The site on this HNH endonuclease from Streptomycetaceae poses a mixed chemical problem. The target presents greasy side chains, Pro46, Leu48, Trp74 and Trp77, right beside the positive charges of Lys43, Lys45 and Arg78, and its loops offer exposed backbone. A binder has to cover the nonpolar surface without leaving the polar groups unpaired. The binder here is a 112-residue nanobody, and both chains are numbered sequentially, without an antibody numbering scheme. Every structure and binding effect described here is computed rather than measured.

The target sequence is: MKRPGNVLTAVLAAHGGRCACHGACGKTHTGDDERCNATHSAKNKPLLAAPQTPHASEVQNAAAPLAELRPWCWACWRDALAAERARVSEQRSQELADMQIDLFDIGTDTAA

The starting nanobody is: EVQLVESGGGLVQAGGSLRLSCVASGITIRDNPLAWYRQPPGNERDWVATIALGLIDYADSVKGRFTVSRDNAKNTLYLQMNSLEPEDTATYYCWDFDSDIWGQGTLVTVSS

Predicted structure:
Amino acid sequence: MKRPGNVLTAVLAAHGGRCACHGACGKTHTGDDERCNATHSAKNKPLLAAPQTPHASEVQNAAAPLAELRPWCWACWRDALAAERARVSEQRSQELADMQIDLFDIGTDTAA
Amino acid sequence: EVQLVESGGGLVQAGGSLRLSCVASGITIRDNPLAWYRQPPGNERDWVATIALGLIDYADSVKGRFTVSRDNAKNTLYLQMNSLEPEDTATYYCWDFDSDIWGQGTLVTVSS
């Protein structure tokens, strides 16, 4: 009775036809559990299968196992991914700045 | 401004093949989810295939016969249609998830 389906079909069967975003996109959602109300419509605005938590790396997102995938509307996924990429970029900048501070601290130990 | 222009439609005998093209401007197809839809004469628009987030999903009626591909350098999405049947007769559209823009369509007629 079970037929092979596409990945989205499997995700919708497992998790329902409602976008899984709880605000990672930066929007305030007024739906149940403060969750996006977008619902799957193959003819109008289909949902997409994407990881529950966006990765900044496209390779990691593409390699995510089926169990990690959730239904997303494109608007929420796009914005959540952008937010995660911004967070990673800021973290990298902070790490570089901290490395310069650590070098000055290490340098005083060395010079002393 | 986003524009999508389909081409490659025509008259073909049953069992034949056609390749449709969708040339995009105003978006980068590598970054955007896109879909193929078709509208048989006098009927509702049907989903054909989606390319998104590292995945390509097909409607059951075309799986194994149709193949989606893209050429990022030409910003062009393709639909290779093999083993065509009279039931595949339709105007074929590409659609951009982000802008919600449709192309003007290209007519495919499959004669028995």
């Amino acid at each position: 009775m079970k037929r092979p389906g596409n990945v989205l079909t499997a995700v919708l069967a497992a998790h329902g036809g409602r976008c899984a975003c709880h605000g990672a996109c930066g929007k305030t959602h007024t739906g149940d559990d403060e969750r996006c109300n977008a619902t799957h419509s193959a003819k109008n605005k289909p949902l997409l299968a994407a990881p529950q938590t966006p990765h900044a790396s496209e390779v990691q997102n593409a390699a995510a196992p089926l169990a990690e995938l959730r239904p997303w509307c494109w608007a929420c996924w796009r914005d959540a991914l952008a937010a995660e990429r911004a967070r990673v970029s800021e973290q990298r900048s902070q790490e570089l700045a901290d490395m310069q501070i650590d070098l000055f601290d290490i340098g005083t130990d060395t010079a002393a | 401004e986003v524009q999508l222009v389909e081409s490659g439609g025509g008259l073909v005998q049953a069992g034949g093949s056609l390749r449709l093209s969708c040339v995009a401007s105003g978006i980068t197809i590598r970054d955007n989810p896109l879909a193929w839809y078709r509208q048989p004469p006098g009927n509702e628009r049907d989903w054909v295939a989606t390319i998104a987030l590292g995945l390509i999903d097909y409607a059951d009626s075309v799986k194994g016969r149709f193949t989606v591909s893209r050429d990022n350098a030409k910003n062009t999405l393709y639909l290779q249609m093999n083993s065509l049947e009279p039931e595949d007769t339709a105007t074929y559209y590409c659609w951009d998830f982000d802008s919600d823009i449709w192309g003007q369509g290209t007519l495919v007629t499959v004669s028995s």

In the starting model, the binder's Pro33 in CDR1 and Phe97 in CDR3 both rest on target Leu48 and Trp74. CDR2 runs past target Leu48 toward Asn6 and Val7, while the binder's Glu44, Asp98 and Asp100 pair with target Lys43, Arg78 and Lys45, respectively. Each variant is made from the best design so far, the parent sequence, and compared with it.

We begin in CDR3 with D98L and D100Y. Binder Asp98 hydrogen-bonds to and leans on target Trp74 and forms a salt bridge with Arg78, while binder Asp100 pairs with target Lys45. The two swaps are expected to weaken the complex greatly, and the parent sequence stays. The variant has no reliable placement on the target. Removing both carboxylates probably leaves this basic patch without partners, though we cannot tell which loss matters more.

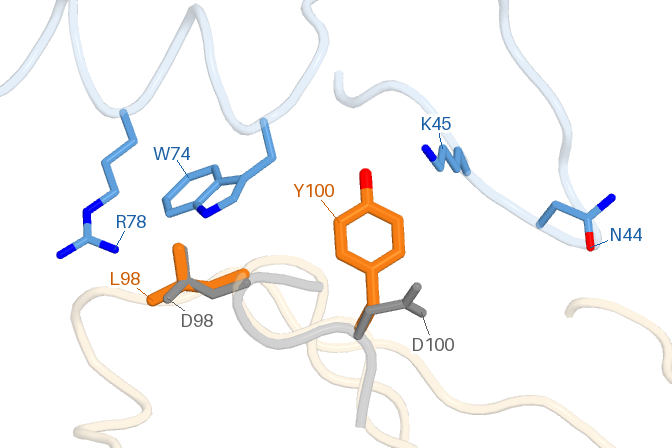
D98L and D100Y are shown near target Lys45, Trp74 and Arg78, with old side chains gray, new ones orange and target residues blue. In every panel, a dashed line is a polar contact in that particular model; only those that persist from model to model count as bonds in the text.

G54S adds a hydroxyl-bearing side chain in CDR2, where the glycine makes no lasting contact with the target. The predicted effect on binding is favorable, and this becomes the parent sequence. Binder Ser54 settles against target Glu58, hydrogen-bonding to both its side chain and its backbone, which likely anchors the loop. The wider interface shifts too. In the binder's framework, Trp47 gains contacts with target Leu8 and Ala42, and Tyr37 moves its hydrogen bond from target Ala42 to Asn44. Binder Pro33 and Leu53 let go of target Leu48.

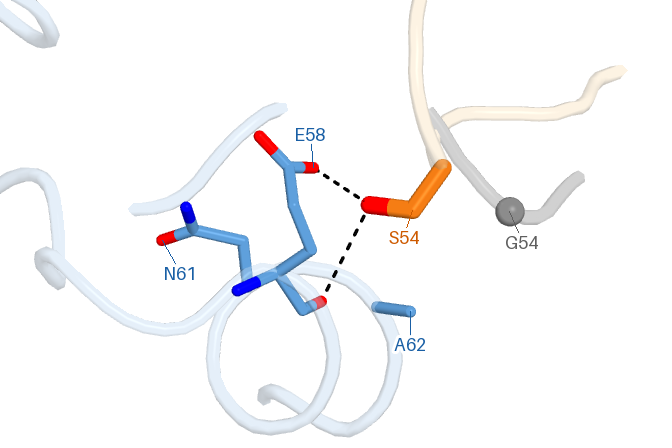
G54S is shown with target Glu58, Asn61 and Ala62.

P33S and F97W change the binder's proline that lies on target Trp74 and its phenylalanine that touches target Pro46 and Trp74. Here the swaps sharply lower predicted binding, and neither is kept. No trustworthy pose emerges. Serine offers less nonpolar surface and the larger indole may not fit, so either could be responsible.

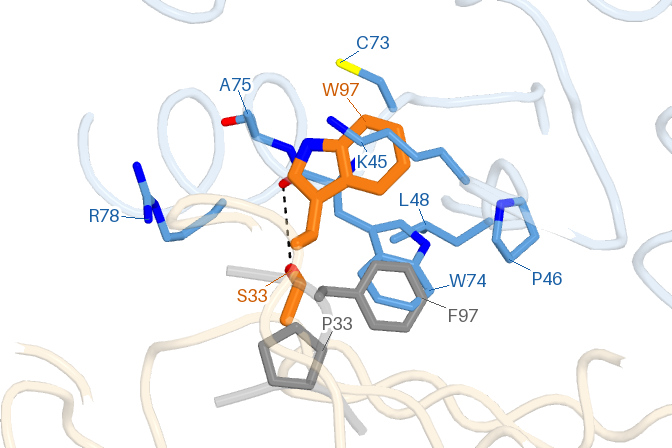
F97W and P33S are shown with target Pro46, Leu48 and Trp74.

The next variant combines D31P in CDR1 with F97R. Binder Asp31 only grazes target Trp74, whereas Phe97 sits against that ring and target Pro46. Predicted affinity falls far below that of the parent sequence, which stands. Again the model cannot place the binder with confidence. An arginine near target Lys45 may be repelled, and a proline may distort CDR1, but the effects are not separated.

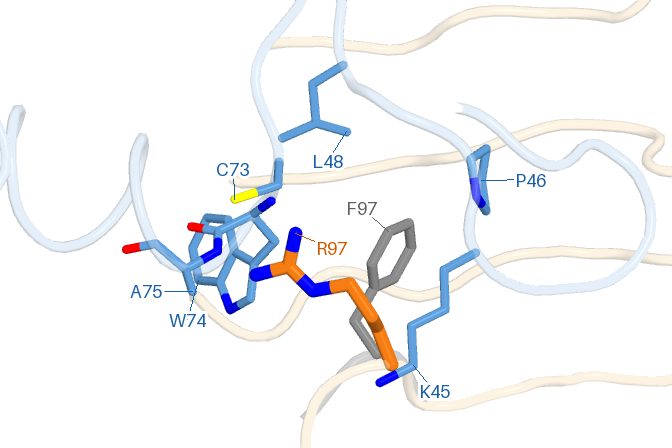
F97R is shown near target Lys45, Pro46 and Trp74, with the variant laid onto the earlier design's pose.

F97A and D98Y alter neighboring binder residues that both touch target Trp74, the first also reaching Pro46 and the second pairing with Arg78. Computed affinity turns out much lower, and both swaps are dropped. With no dependable structure to inspect, I can only infer that giving up the ring at 97 and the charge at 98 costs more than a new ring at 98 can repay.

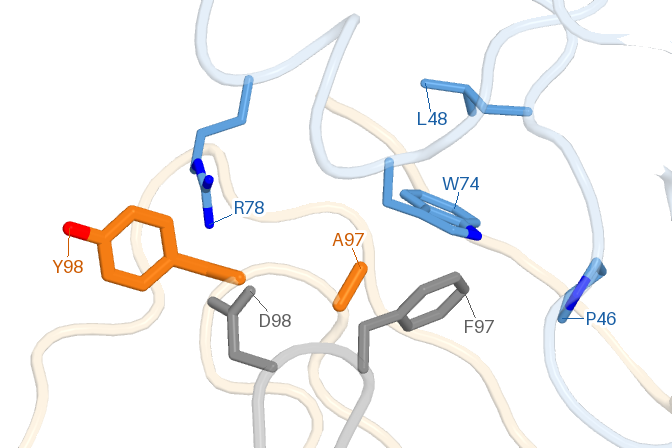
F97A and D98Y are shown with target Pro46, Leu48, Trp74 and Arg78.

In CDR2, S54G and D57I replace the serine bonded to target Glu58 and an aspartate that touches target Val7 and Leu8 and hydrogen-bonds to the Leu8 backbone. The pair is expected to weaken the complex severely, so the parent sequence remains. No convincing pose is found. Because S54G simply restores the original glycine, this is the starting sequence plus D57I, which casts suspicion on the isoleucine. Its side chain cannot hydrogen-bond to the target's backbone.

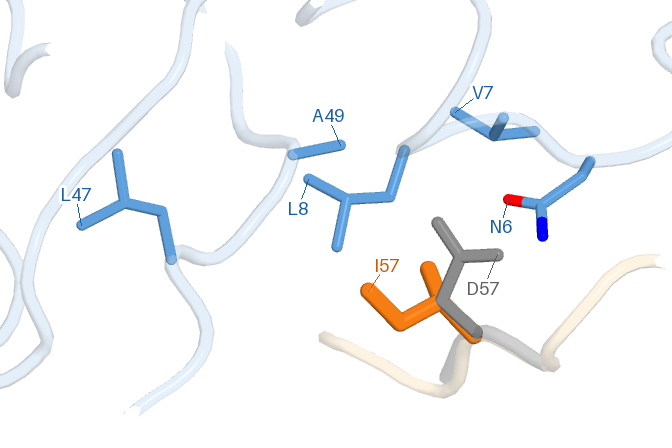
D57I is shown near target Val7, Leu8 and Ala49, with the variant laid onto the earlier design's pose.

Y58R changes the adjacent CDR2 residue, whose backbone hydrogen-bonds to target Asn6. The modelled effect on binding is unfavorable, and the tyrosine stays. Binder Arg58 makes a backbone-to-backbone bond with target Gly5 instead. Exchanging one backbone bond for another does not really explain the loss.

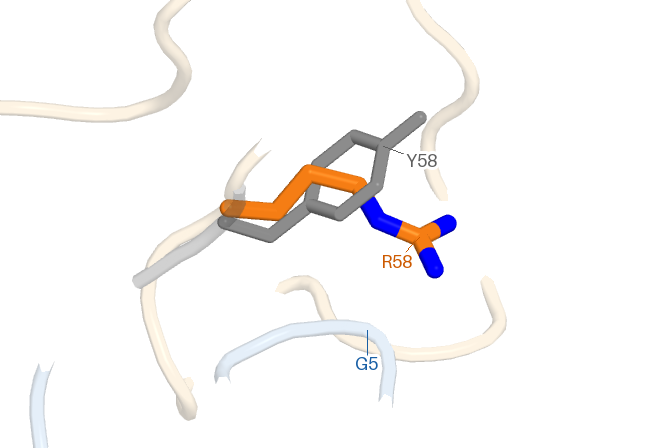
Y58R is shown with target Gly5.

P33M and F97Y return to the binder's Pro33, on target Trp74, and Phe97, on target Pro46 and Trp74. Here the swaps raise predicted binding, and both enter the parent sequence. Binder Met33 spans target Pro46, Leu48 and Trp74, while Tyr97 keeps Trp74 and lies against Lys45 in place of Pro46. Binder Ala52 also reaches target Trp74, and Asp57 moves its hydrogen bond from the target's Leu8 backbone to that of Ala49. A flexible, nonpolar methionine plausibly fills out the greasy patch while tyrosine suits its polar edge, but the credit belongs to the pair.

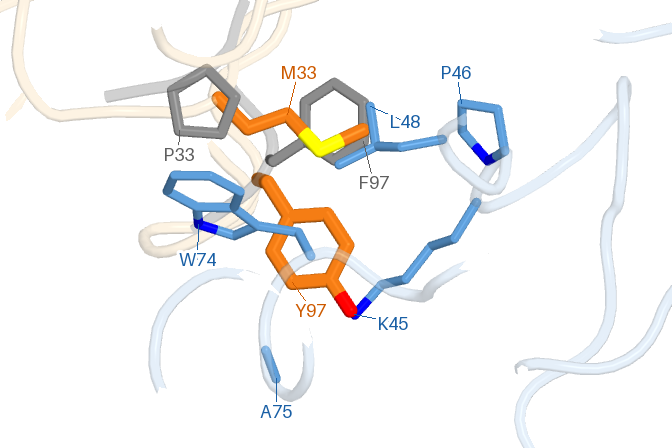
F97Y and P33M are shown with target Lys45, Pro46, Leu48 and Trp74.

A52V enlarges a CDR2 alanine that touches target Leu48 and Trp74. Relative to the parent sequence, predicted affinity falls, and the swap is discarded. Binder Val52 touches the same residues, but nearby Leu55 loses its contact with target Ala50. The space is probably already full, so a branched side chain nudges the loop without gaining anything.

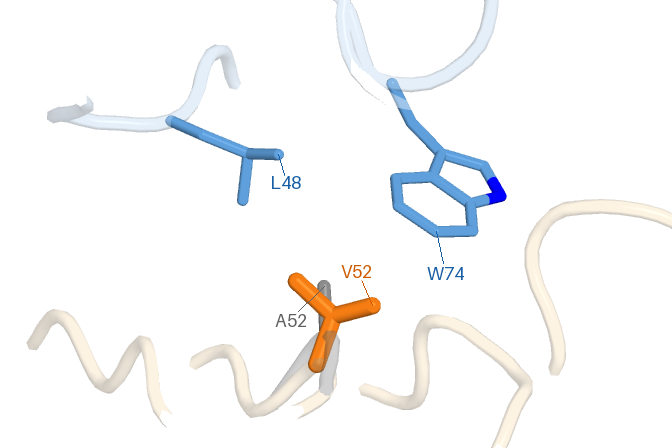
A52V is shown with target Leu48 and Trp74.

D31F and M33Y put two aromatic rings into CDR1, replacing the aspartate that brushes target Trp74 and the methionine that covers target Pro46, Leu48 and Trp74. Computed affinity turns out lower, and the parent sequence is retained. Binder Phe31 is as peripheral as the aspartate. Binder Tyr33 keeps target Trp74 and hydrogen-bonds to the Pro46 backbone, but no longer packs against Pro46 or Leu48. The framework contacts rearrange, and binder Asp46 loses a salt bridge to target Lys43. I suspect the rigid ring at 33 fits less well than methionine, although it is not tested alone.

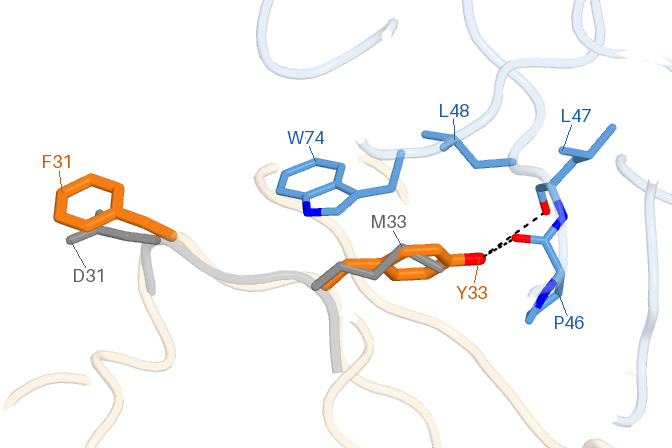
M33Y and D31F are shown with target Pro46, Leu48 and Trp74.

M33D and D57Q replace that same methionine and the binder aspartate that touches target Leu8 and bonds to the Ala49 backbone. They are expected to weaken the complex substantially, and neither is carried forward. Binder Gln57 preserves the backbone bond and lies on target Leu48 and Ala49 instead of Leu8. Binder Asp33 retains only target Trp74, from which binder Ala52 and Leu53 withdraw. A charge on the nonpolar patch is the likelier culprit, though the glutamine may contribute.

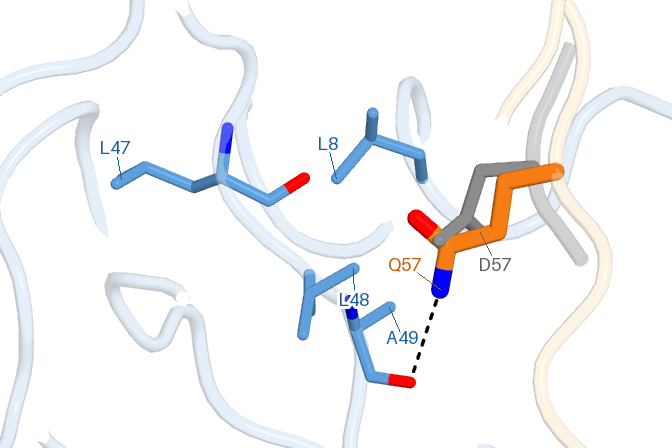
D57Q is shown with target Leu8, Leu48 and Ala49.

I29L and D57H pair a CDR1 isoleucine that has no persistent target contact with the CDR2 aspartate beside target Leu8 and Ala49. The predicted effect on binding is favorable, and the parent sequence takes both. Binder Leu29 still stays off the target. Binder His57 keeps the hydrogen bond to the target's Ala49 backbone and packs against Leu8, Leu48 and Ala49, while binder Leu55 loses target Ala50. An imidazole can both hydrogen-bond and offer a flat face to leucines, which may explain the gain, but an indirect effect of Leu29 cannot be excluded.

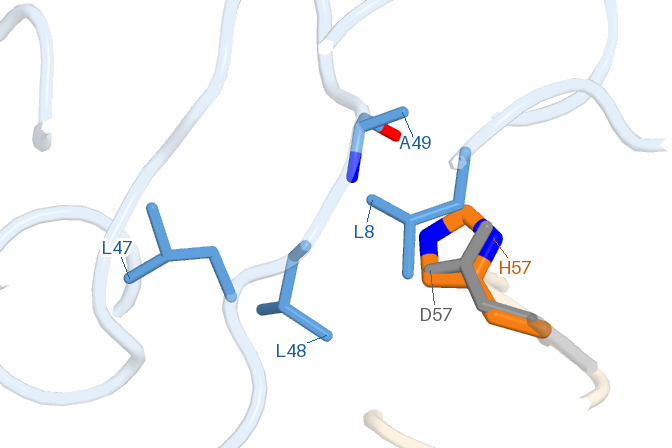
D57H is shown with target Leu8, Leu48 and Ala49.

A52L puts a longer side chain where the binder's alanine meets target Leu48 and Trp74. Here the swap lowers predicted binding steeply, and alanine stays. Despite its size, binder Leu52 only skims target Leu48, Glu58 and Trp77. Binder Met33 loses target Pro46, and binder Trp47 shifts its backbone bond from target Ala42 to Lys43. Together with the valine result, this suggests that extra bulk at 52 pries the surfaces apart.

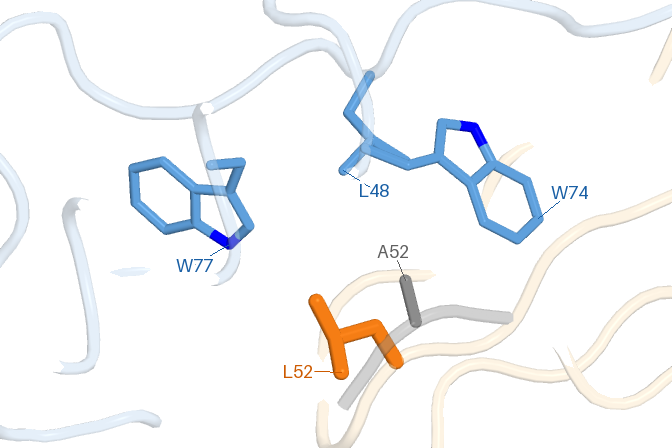
A52L is shown with target Leu48, Trp74 and Trp77.

D31V removes the charge from the binder residue at the fringe of target Trp74. Predicted affinity stays about level, and the parent sequence is unchanged. Binder Val31 makes the same glancing contact, probably too remote for its nonpolar surface to count.

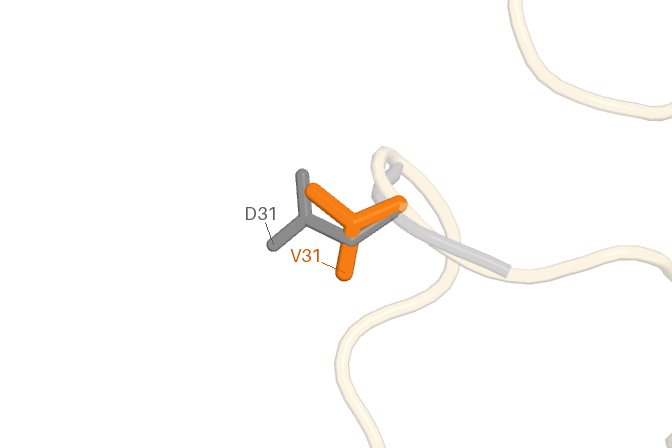
D31V is shown, with no target residue close enough to be drawn.

Y97Q replaces the CDR3 tyrosine that lies against target Lys45 and Trp74. Computed affinity turns out lower, so the tyrosine is kept. Binder Gln97 still touches target Trp74 but loses Lys45. This single swap supports the idea that the position needs the broad face of a ring, which an amide cannot supply.

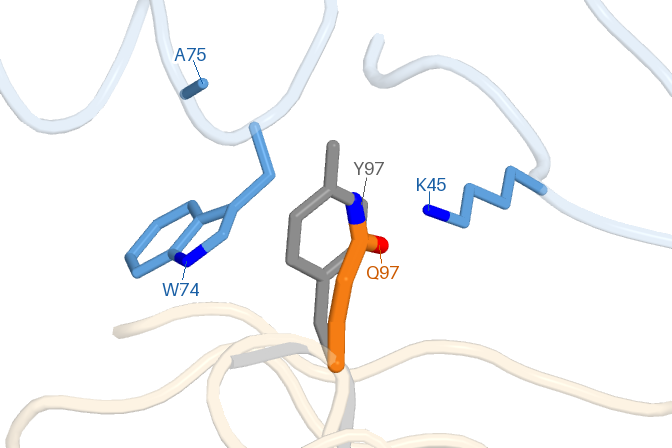
Y97Q is shown with target Lys45, Trp74 and Ala75.

D31M offers a longer, flexible side chain in place of the binder aspartate that grazes target Trp74. It is expected to leave the complex essentially unchanged and is not adopted. Even with its extra reach, binder Met31 makes only marginal contact with that ring.

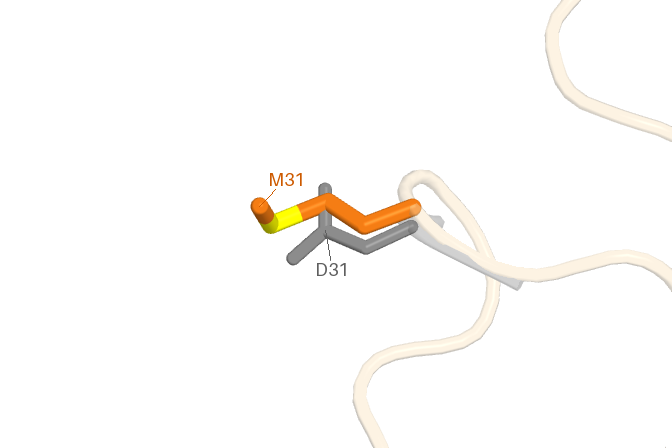
D31M is shown, with no target residue near enough to be drawn.

D31E lengthens the same aspartate at the edge of target Trp74 while keeping its charge. The modelled effect on binding is about null, and the parent sequence stands. Binder Glu31 brushes target Trp74 and Arg85 without forming a salt bridge, consistent with a position that lies largely outside the interface.

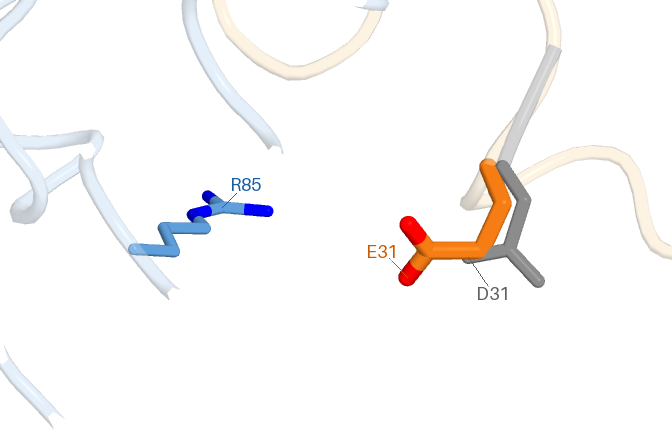
D31E is shown with target Arg85.

The best design overall carries I29L, P33M, G54S, D57H and F97Y. It is predicted to bind far better than the starting nanobody, and its interface is modelled with confidence.

Its sequence is: EVQLVESGGGLVQAGGSLRLSCVASGITLRDNMLAWYRQPPGNERDWVATIALSLIHYADSVKGRFTVSRDNAKNTLYLQMNSLEPEDTATYYCWDYDSDIWGQGTLVTVSS

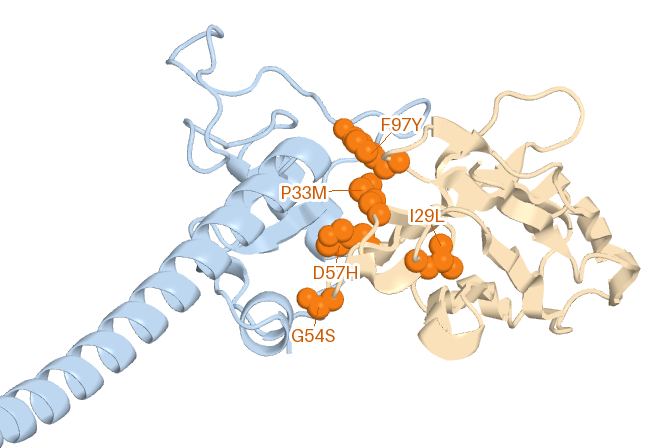
The final complex is shown with the target pale blue, the binder pale orange and the side chains that differ from the start as orange spheres.

For this target, the predictions favor close, uncrowded coverage of Pro46, Leu48 and Trp74. On the binder, that means a flexible nonpolar residue such as methionine at 33, a small alanine at 52 and a ring at 97, with tyrosine in the best design. Around that core they favor polar anchors: serine at 54 for target Glu58, histidine at 57 for the target's Ala49 backbone and neighboring leucines, and aspartate at 98 for target Trp74 and Arg78. The evidence for positions 33, 57 and 98 comes from paired swaps and is less certain. The binder's framework also takes part, with Asp46 pairing with target Lys43, Trp47 lying on target Leu8, Ala42 and Pro46, and Asp60 bonding to target Asn6 and Thr9, although none of these is varied.

The predictions argue against added bulk at binder position 52, arginine at 58 and loss of the ring at 97. More tentatively, they disfavor a charge or a large ring at 33, isoleucine at 57, and stripping the acidic residues from CDR3. Binder position 31 accepts valine, methionine or glutamate with little predicted change and seems to offer little to gain.